An arginine on a short helix was the most distinctive residue of this site, with several binder side chains gathered around it in the starting model. It belonged to a secreted protein from Bacteroidales, the target of a 66-residue minibinder. All structures here were computed, and every verdict on binding came from assessing those predicted interfaces, with nothing measured.

Target: MKQLILSLLLAVCTVCNAQTNHMKFKGIPIEGTLDSFVQKLKSKGFTYLGQQDGMALLKGEFAATKGCTVGVARFSDRDQVNLVAVIFPEEESWSGITKSYYTLKDMLTEKYGTPECIEEFSDRTPSDDFLKFHALLREECHYVSEFSCENGKIQLTMKKQDYNSAAVILRYIDKANADETRKKVMDDL

Starting binder: MKLEEFIEYMMELLESLKLDLMDASKQSKKNGESSKSLKRALKKIMKIYLKEFDKVYEEYIEEKKK

Predicted structure:
Amino acid sequence: MKQLILSLLLAVCTVCNAQTNHMKFKGIPIEGTLDSFVQKLKSKGFTYLGQQDGMALLKGEFAATKGCTVGVARFSDRDQVNLVAVIFPEEESWSGITKSYYTLKDMLTEKYGTPECIEEFSDRTPSDDFLKFHALLREECHYVSEFSCENGKIQLTMKKQDYNSAAVILRYIDKANADETRKKVMDDL
Amino acid sequence: MKLEEFIEYMMELLESLKLDLMDASKQSKKNGESSKSLKRALKKIMKIYLKEFDKVYEEYIEEKKK
């Protein structure tokens, strides 16, 4: 009877320690070391490009789109993956980037439901697509859709990439990692 | 397109060009870029706007023939 009770207590302790869930990117939980995550992406056909601005960069196909760049960022203070972003191929026109944006928004809406979004210009809406695109390049255009998921959030946005180009960006914001960051901030307050 | 509408669009195009040149200059200063690098960026922006002017002017002229 004592050994049975001890075995049940040990089993309860083991179960209590296994409750952290992370968002998955390509089936890979957004956790672990940067190198481990990179190796898993390479096994899924992505090509490692190196590191830039504290982020590992890989190139490959995502959402049936070739030529995407995946950025994997770790926490600044430890080797633990925090955030994943997908940069879609660059567009040089308003029609090109909005086609990319709304194609993805429609698919994400089907999968996750209606997002919270902002789709606006800082001032007046420009009179044509050329002027709208240049407003985007100056950050005078804000298109953001945010989808709530079980283990985090997905943000869809349009961002300048170069003097004459912009891209759609998807960001995977893991709830467990965001809560850890928030806890550190709150502990100091 | 009427002449007045064409001129109004040209003014909007010029305002957009001004803002792009100002933004490029601001970003160049923030990033510590050389004056030579800034000159190249400004010239590229001006070329983009010249191409757009040519396109819109030709559309305006073509429409007036109708």

That arginine was R138, which shared its helix with F130, L131 and H134. S127, D128, E139, E140, Y163 and N164 lay in nearby loops, and K160 in a strand. Below, every residue numbered above 100 is the target's, and the rest are the binder's. Each round mutated the best design so far, called the template, and was compared with it.

Round 1 tried Y9L/E12S in the binder's first helix, and the modelled interaction got weaker. Y9 had hydrogen-bonded to D128 and rested against D128 and L131, whereas leucine only touched D128. E12 had hydrogen-bonded to the backbone and side chain of S127 and leaned on L131, which serine merely grazed. L13 picked up L131, apparently without making up the loss. The starting design remained the template.

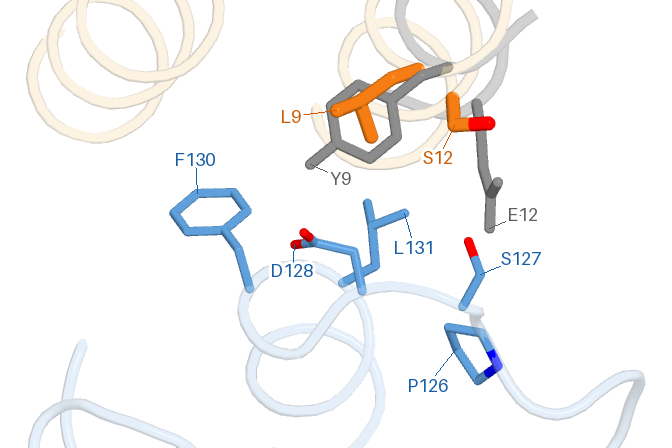
Y9L/E12S beside target S127, D128 and L131, with old side chains gray, new ones orange and target residues blue. Each close-up shows one of several predicted models, with close polar atoms joined by dashes; only those that persist from model to model count as bonds in the text.

Round 2, E12D, underperformed badly in silico. The variant could not be placed on the target with confidence, so there were no new contacts to read. Aspartate keeps the charge but is one methylene shorter, and it may have lacked the reach to bond with S127.

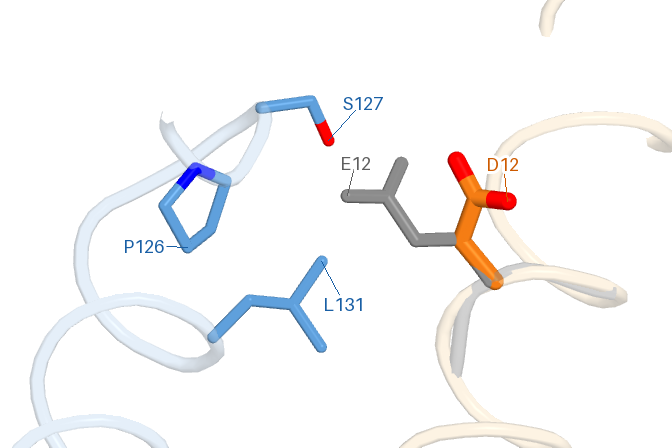
E12D laid onto the earlier design's pose, near target P126, S127 and L131.

In round 3, S16T in the first helix was predicted to be very harmful. Serine had hydrogen-bonded to R138 through its side chain and backbone, while threonine lost those bonds and sat against L131. The hydroxyl was still there, so the added methyl group plausibly disturbed the geometry needed to meet the arginine.

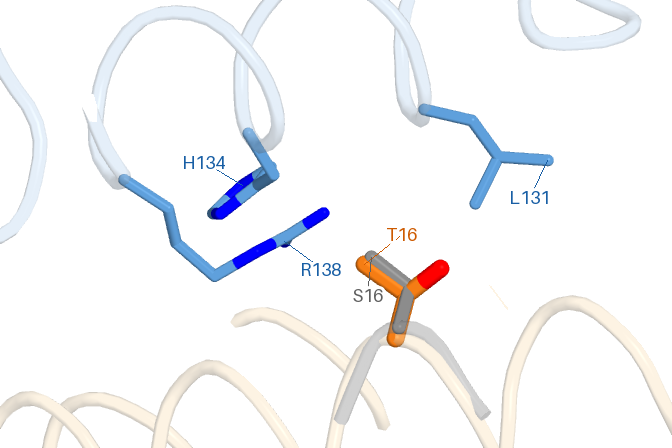
S16T with target L131, H134 and R138.

Round 4 made E52H in the second helix, and the modelled interaction got stronger. The glutamate had lain against F130 with its negative charge close to that of D128. Histidine kept the F130 contact without that pairing, and Y9 gained a contact with S127. Relief of charge repulsion was the likeliest explanation. E52H was carried forward in the new template.

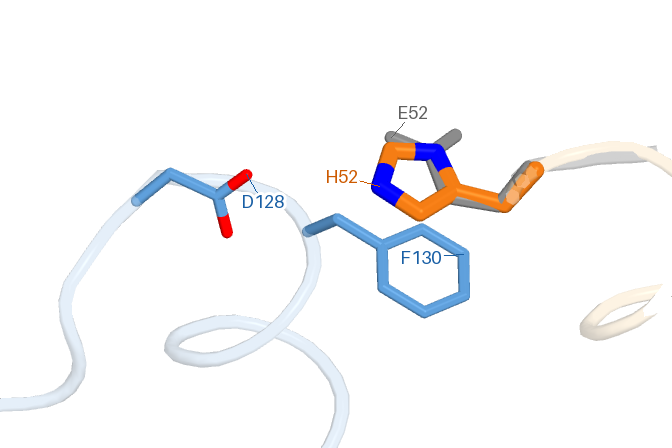
E52H next to target D128 and F130.

D20K, in the first helix, came in round 5 and was expected to reduce affinity. Aspartate had formed a salt bridge with R138 and a hydrogen bond to H134. Lysine still bonded to H134 and reached the Y163 backbone, and binder Q27 engaged K160 and Y163. However, the salt bridge disappeared, as did the bond from the S16 backbone to R138. The new contacts seemed a poor trade for an acid facing the arginine.

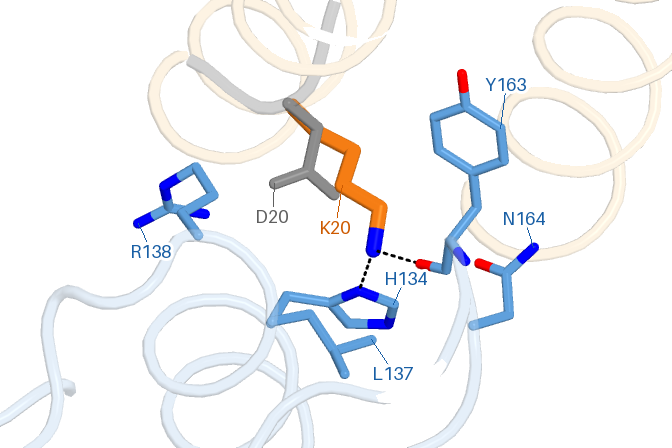
D20K among target H134, R138 and Y163.

The predicted effect of E12S alone, in round 6, was negative. Serine made no hydrogen bonds to S127 and hardly reached L131, and Y9 lost its S127 contact too. This half of the round 1 pair therefore carried a cost even with the tyrosine in place.

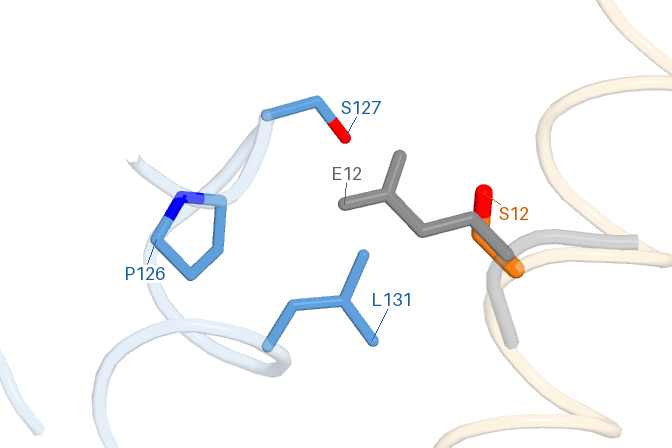
E12S facing target P126, S127 and L131.

With E12W in round 7, the modelled interaction became much weaker. Tryptophan lay against R124 in place of S127 and L131, and Y9 again came away from S127. An indole offers plenty of surface but cannot accept hydrogen bonds as a carboxylate does, which probably made it a poor partner for this loop.

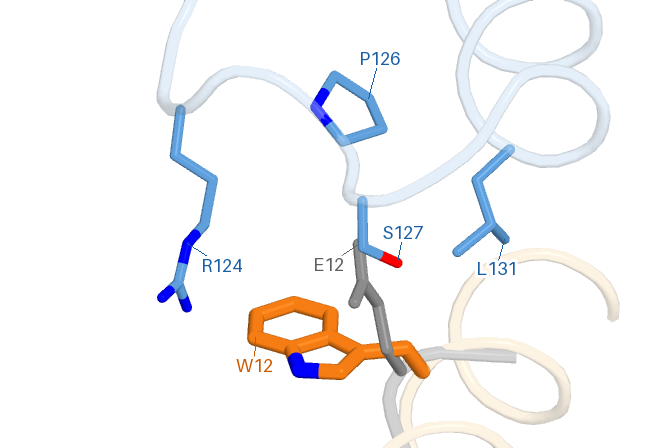
E12W with target R124, P126, S127 and L131.

Round 8 combined L13F/I48M, one mutation in each helix, and the predicted effect was neutral. Phenylalanine touched F130 as leucine had. Methionine exchanged F130 for H134 while keeping Y163 and N164, and H52 gained a hydrogen bond to D128. These positions appeared to accept other hydrophobic side chains, although opposing effects could have cancelled. Neither mutation was kept.

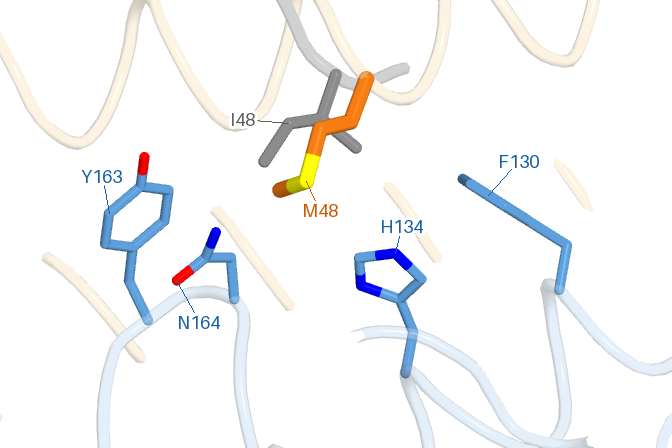
I48M amid target F130, H134, Y163 and N164.

In round 9, L19D in the first helix was predicted to be harmless. Aspartate lay against R138 just as leucine had, but it also came near the like charge of E140. Attraction to the arginine may have offset that repulsion, or the contact may simply have mattered little. The template stayed as it was.

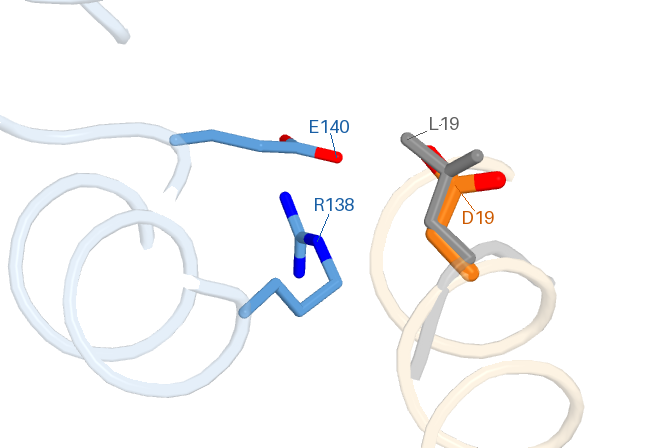
L19D near target R138 and E140.

Round 10 put Y49Q into the second helix, which was expected to reduce affinity sharply. The tyrosine had nestled against F130 and H134, and with glutamine no reliable binding arrangement emerged. A flexible polar amide was presumably a poor substitute for a ring beside those target rings.

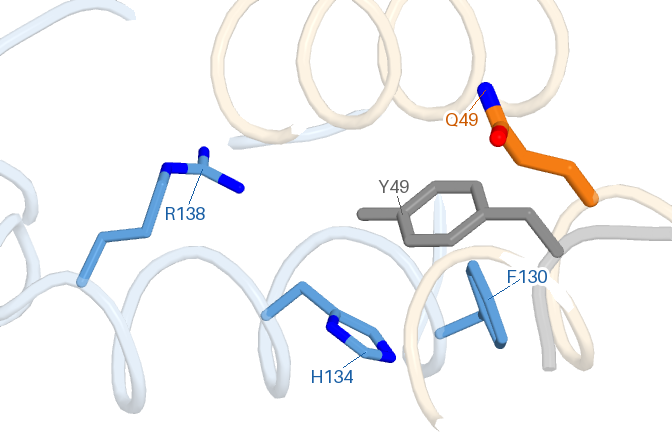
Y49Q superimposed on the earlier design's pose, with target F130, H134 and R138.

Y9Q, in round 11, also underperformed by a wide margin in silico. Glutamine preserved the hydrogen bond to D128 but gave up the tyrosine's packing against S127, D128 and L131, while L13 came into contact with L131. This suggested that the ring's broad surface mattered, and that the polar bond alone was not enough.

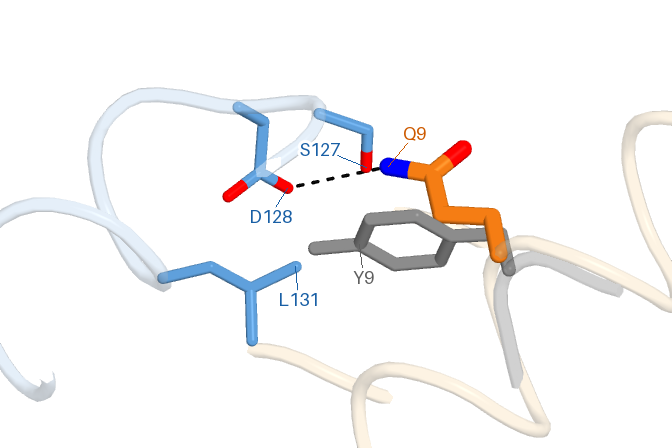
Y9Q alongside target S127, D128 and L131.

Round 12 paired L19I/D23W in the first helix, with a strongly negative predicted effect. Isoleucine stayed against R138. D23 had touched R138 and formed a salt bridge with K160, and tryptophan replaced that bridge with packing across R138, E139 and K160. Meanwhile the S16 backbone lost its bond to R138. Either the branched isoleucine or the bulky indole might have disturbed the arginine, but the round could not separate them.

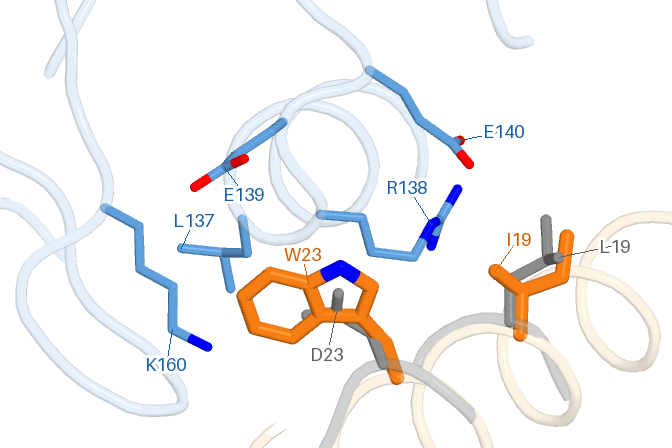
L19I/D23W around target R138, E139, E140 and K160.

Round 13 repeated E12D, now on the template carrying H52, and the modelled interaction got weaker. This time the contacts could be read: aspartate only brushed S127 and L131, the hydrogen bonds were gone, and Y9 no longer met S127. That supported the idea that glutamate's length mattered along with its charge.

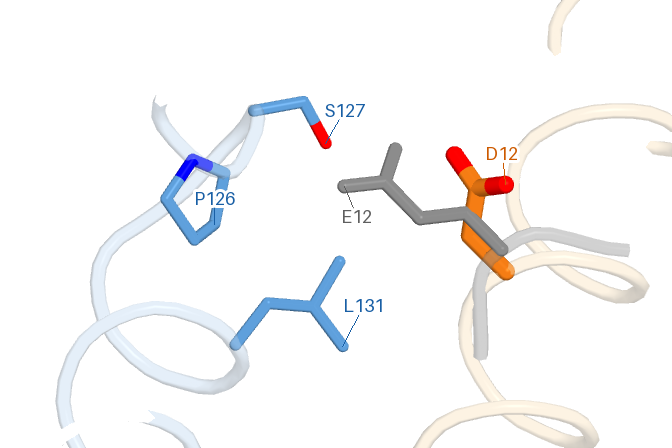
E12D beside target P126, S127 and L131.

K64I, near the end of the second helix, left predicted binding essentially unchanged in round 14. Neither lysine nor isoleucine made any lasting contact with the target, which fitted a position outside the interface. The mutation was not retained.

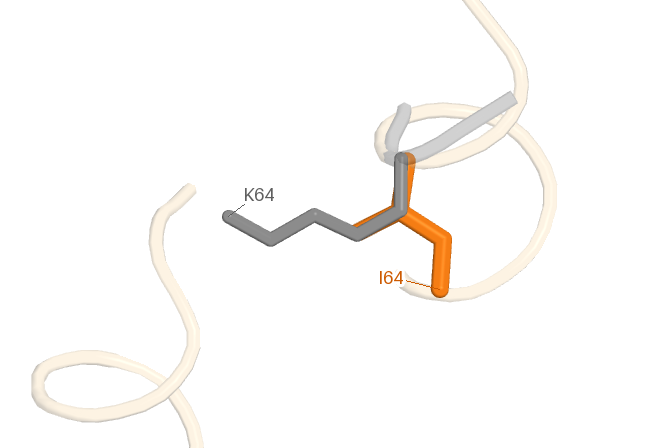
K64I, with no target residue close enough to be drawn.

In round 15, Y49G was predicted to be harmful. Removing the side chain ended the packing against F130 and H134, and D20 lost its packing against R138. Glycine also tends to destabilize helices. The result again pointed to the value of the ring, though the contacts did not explain why the penalty was smaller than with glutamine.

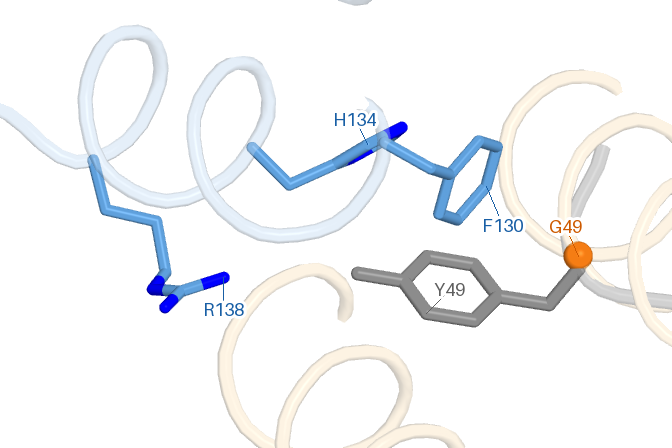
Y49G opposite target F130, H134 and R138.

Round 16 brought E12T/L19I, and the modelled interaction weakened greatly. Threonine held on to L131 but made no bonds to S127, while isoleucine remained against R138. L13 gained L131, but Y9 left S127, the S16 backbone bond to R138 broke, and D20 stopped packing against H134. That same S16 bond had vanished in round 12, which cast suspicion on L19I, although it was never tested alone.

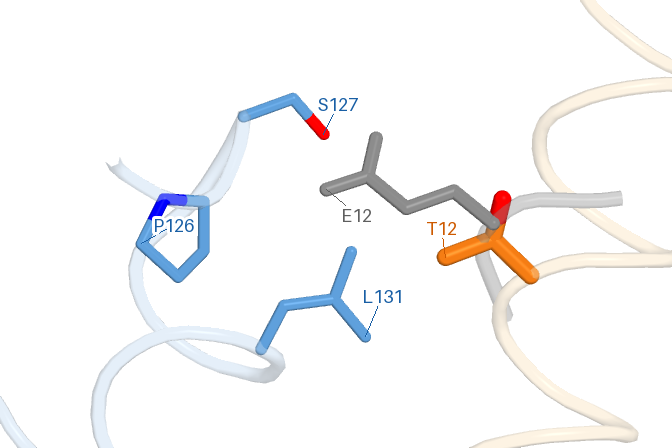
E12T close to target P126, S127 and L131.

Round 17 introduced D23F/A41T, in the first and second helices respectively, and outperformed the template in silico. Phenylalanine gave up the K160 salt bridge and spread across R138, E139 and K160, whose side chains have aliphatic stretches that can support a ring. Threonine just grazed Y163, where alanine had made no consistent contact. Y49 gained a hydrogen bond to H134, and I48 lost touch with N164. Unlike in round 12, the S16 backbone bond survived, so the smaller ring may have fitted better, but the partner mutation differed as well. Neither change could take sole credit, and both entered the template.

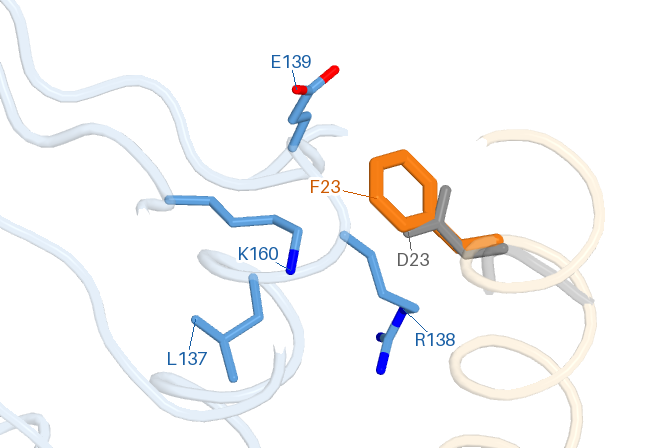
D23F with target L137, R138, E139 and K160.

Y9A/S16N, in round 18, was expected to reduce affinity severely. Alanine lost the tyrosine's whole hold on S127, D128 and L131. Asparagine touched L131 and still hydrogen-bonded to R138, but the backbone bond was missing, as was the bond from Y49 to H134. New packing of L13 against L131 and I48 against N164 evidently did not compensate. Either mutation could have contributed, and both were dropped.

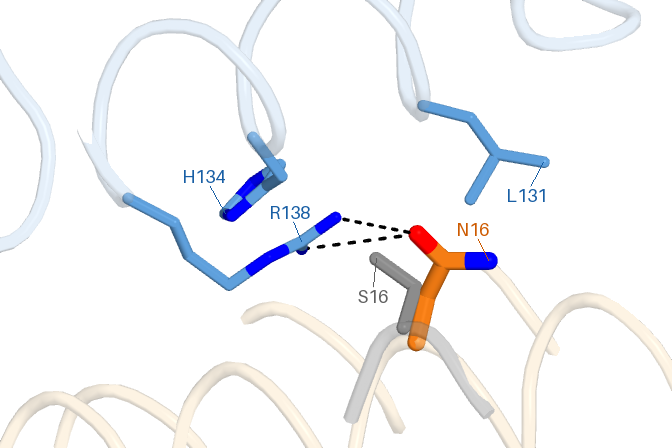
S16N near target L131, H134 and R138.

The best design overall came from round 17 and carried D23F/A41T/E52H. It far outperformed the starting binder in silico, and its interface was predicted with confidence.

Final binder: MKLEEFIEYMMELLESLKLDLMFASKQSKKNGESSKSLKRTLKKIMKIYLKHFDKVYEEYIEEKKK

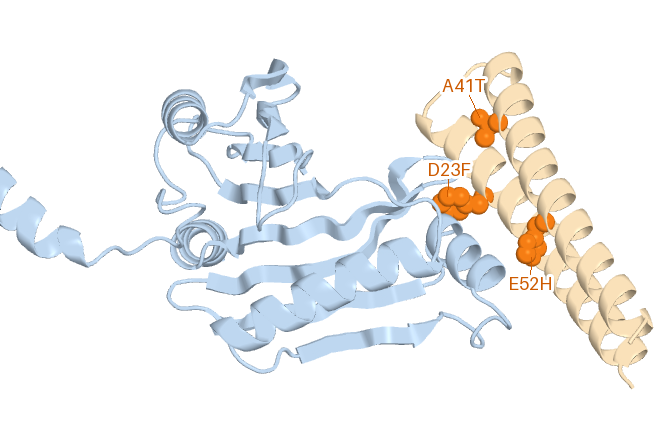
The whole final complex, with the target pale blue, the binder pale orange and the side chains changed by D23F/A41T/E52H as orange spheres.

For this target, the predictions favor a first helix that holds the S127 and D128 loop through a tyrosine at position 9, for both packing and hydrogen bonding, and a glutamate at 12, long enough to reach S127. Around R138 they favor a small, unbranched serine at 16 and an acid at 20. On the second helix they favor tyrosine at 49 against F130 and H134, and histidine over glutamate at 52, near D128. Phenylalanine at 23 and threonine at 41 were favored as a pair. Hydrophobic side chains at 13 and 48 lined the patch around F130 and Y163, with some apparent freedom of shape.

The models argue against shortening or enlarging E12, removing the ring at 9 or 49, branching at 16, or placing a positive charge at 20. Position 19 tolerated aspartate, but isoleucine there and tryptophan at 23 deserve caution, since they appeared only in pairs with much weaker predicted binding.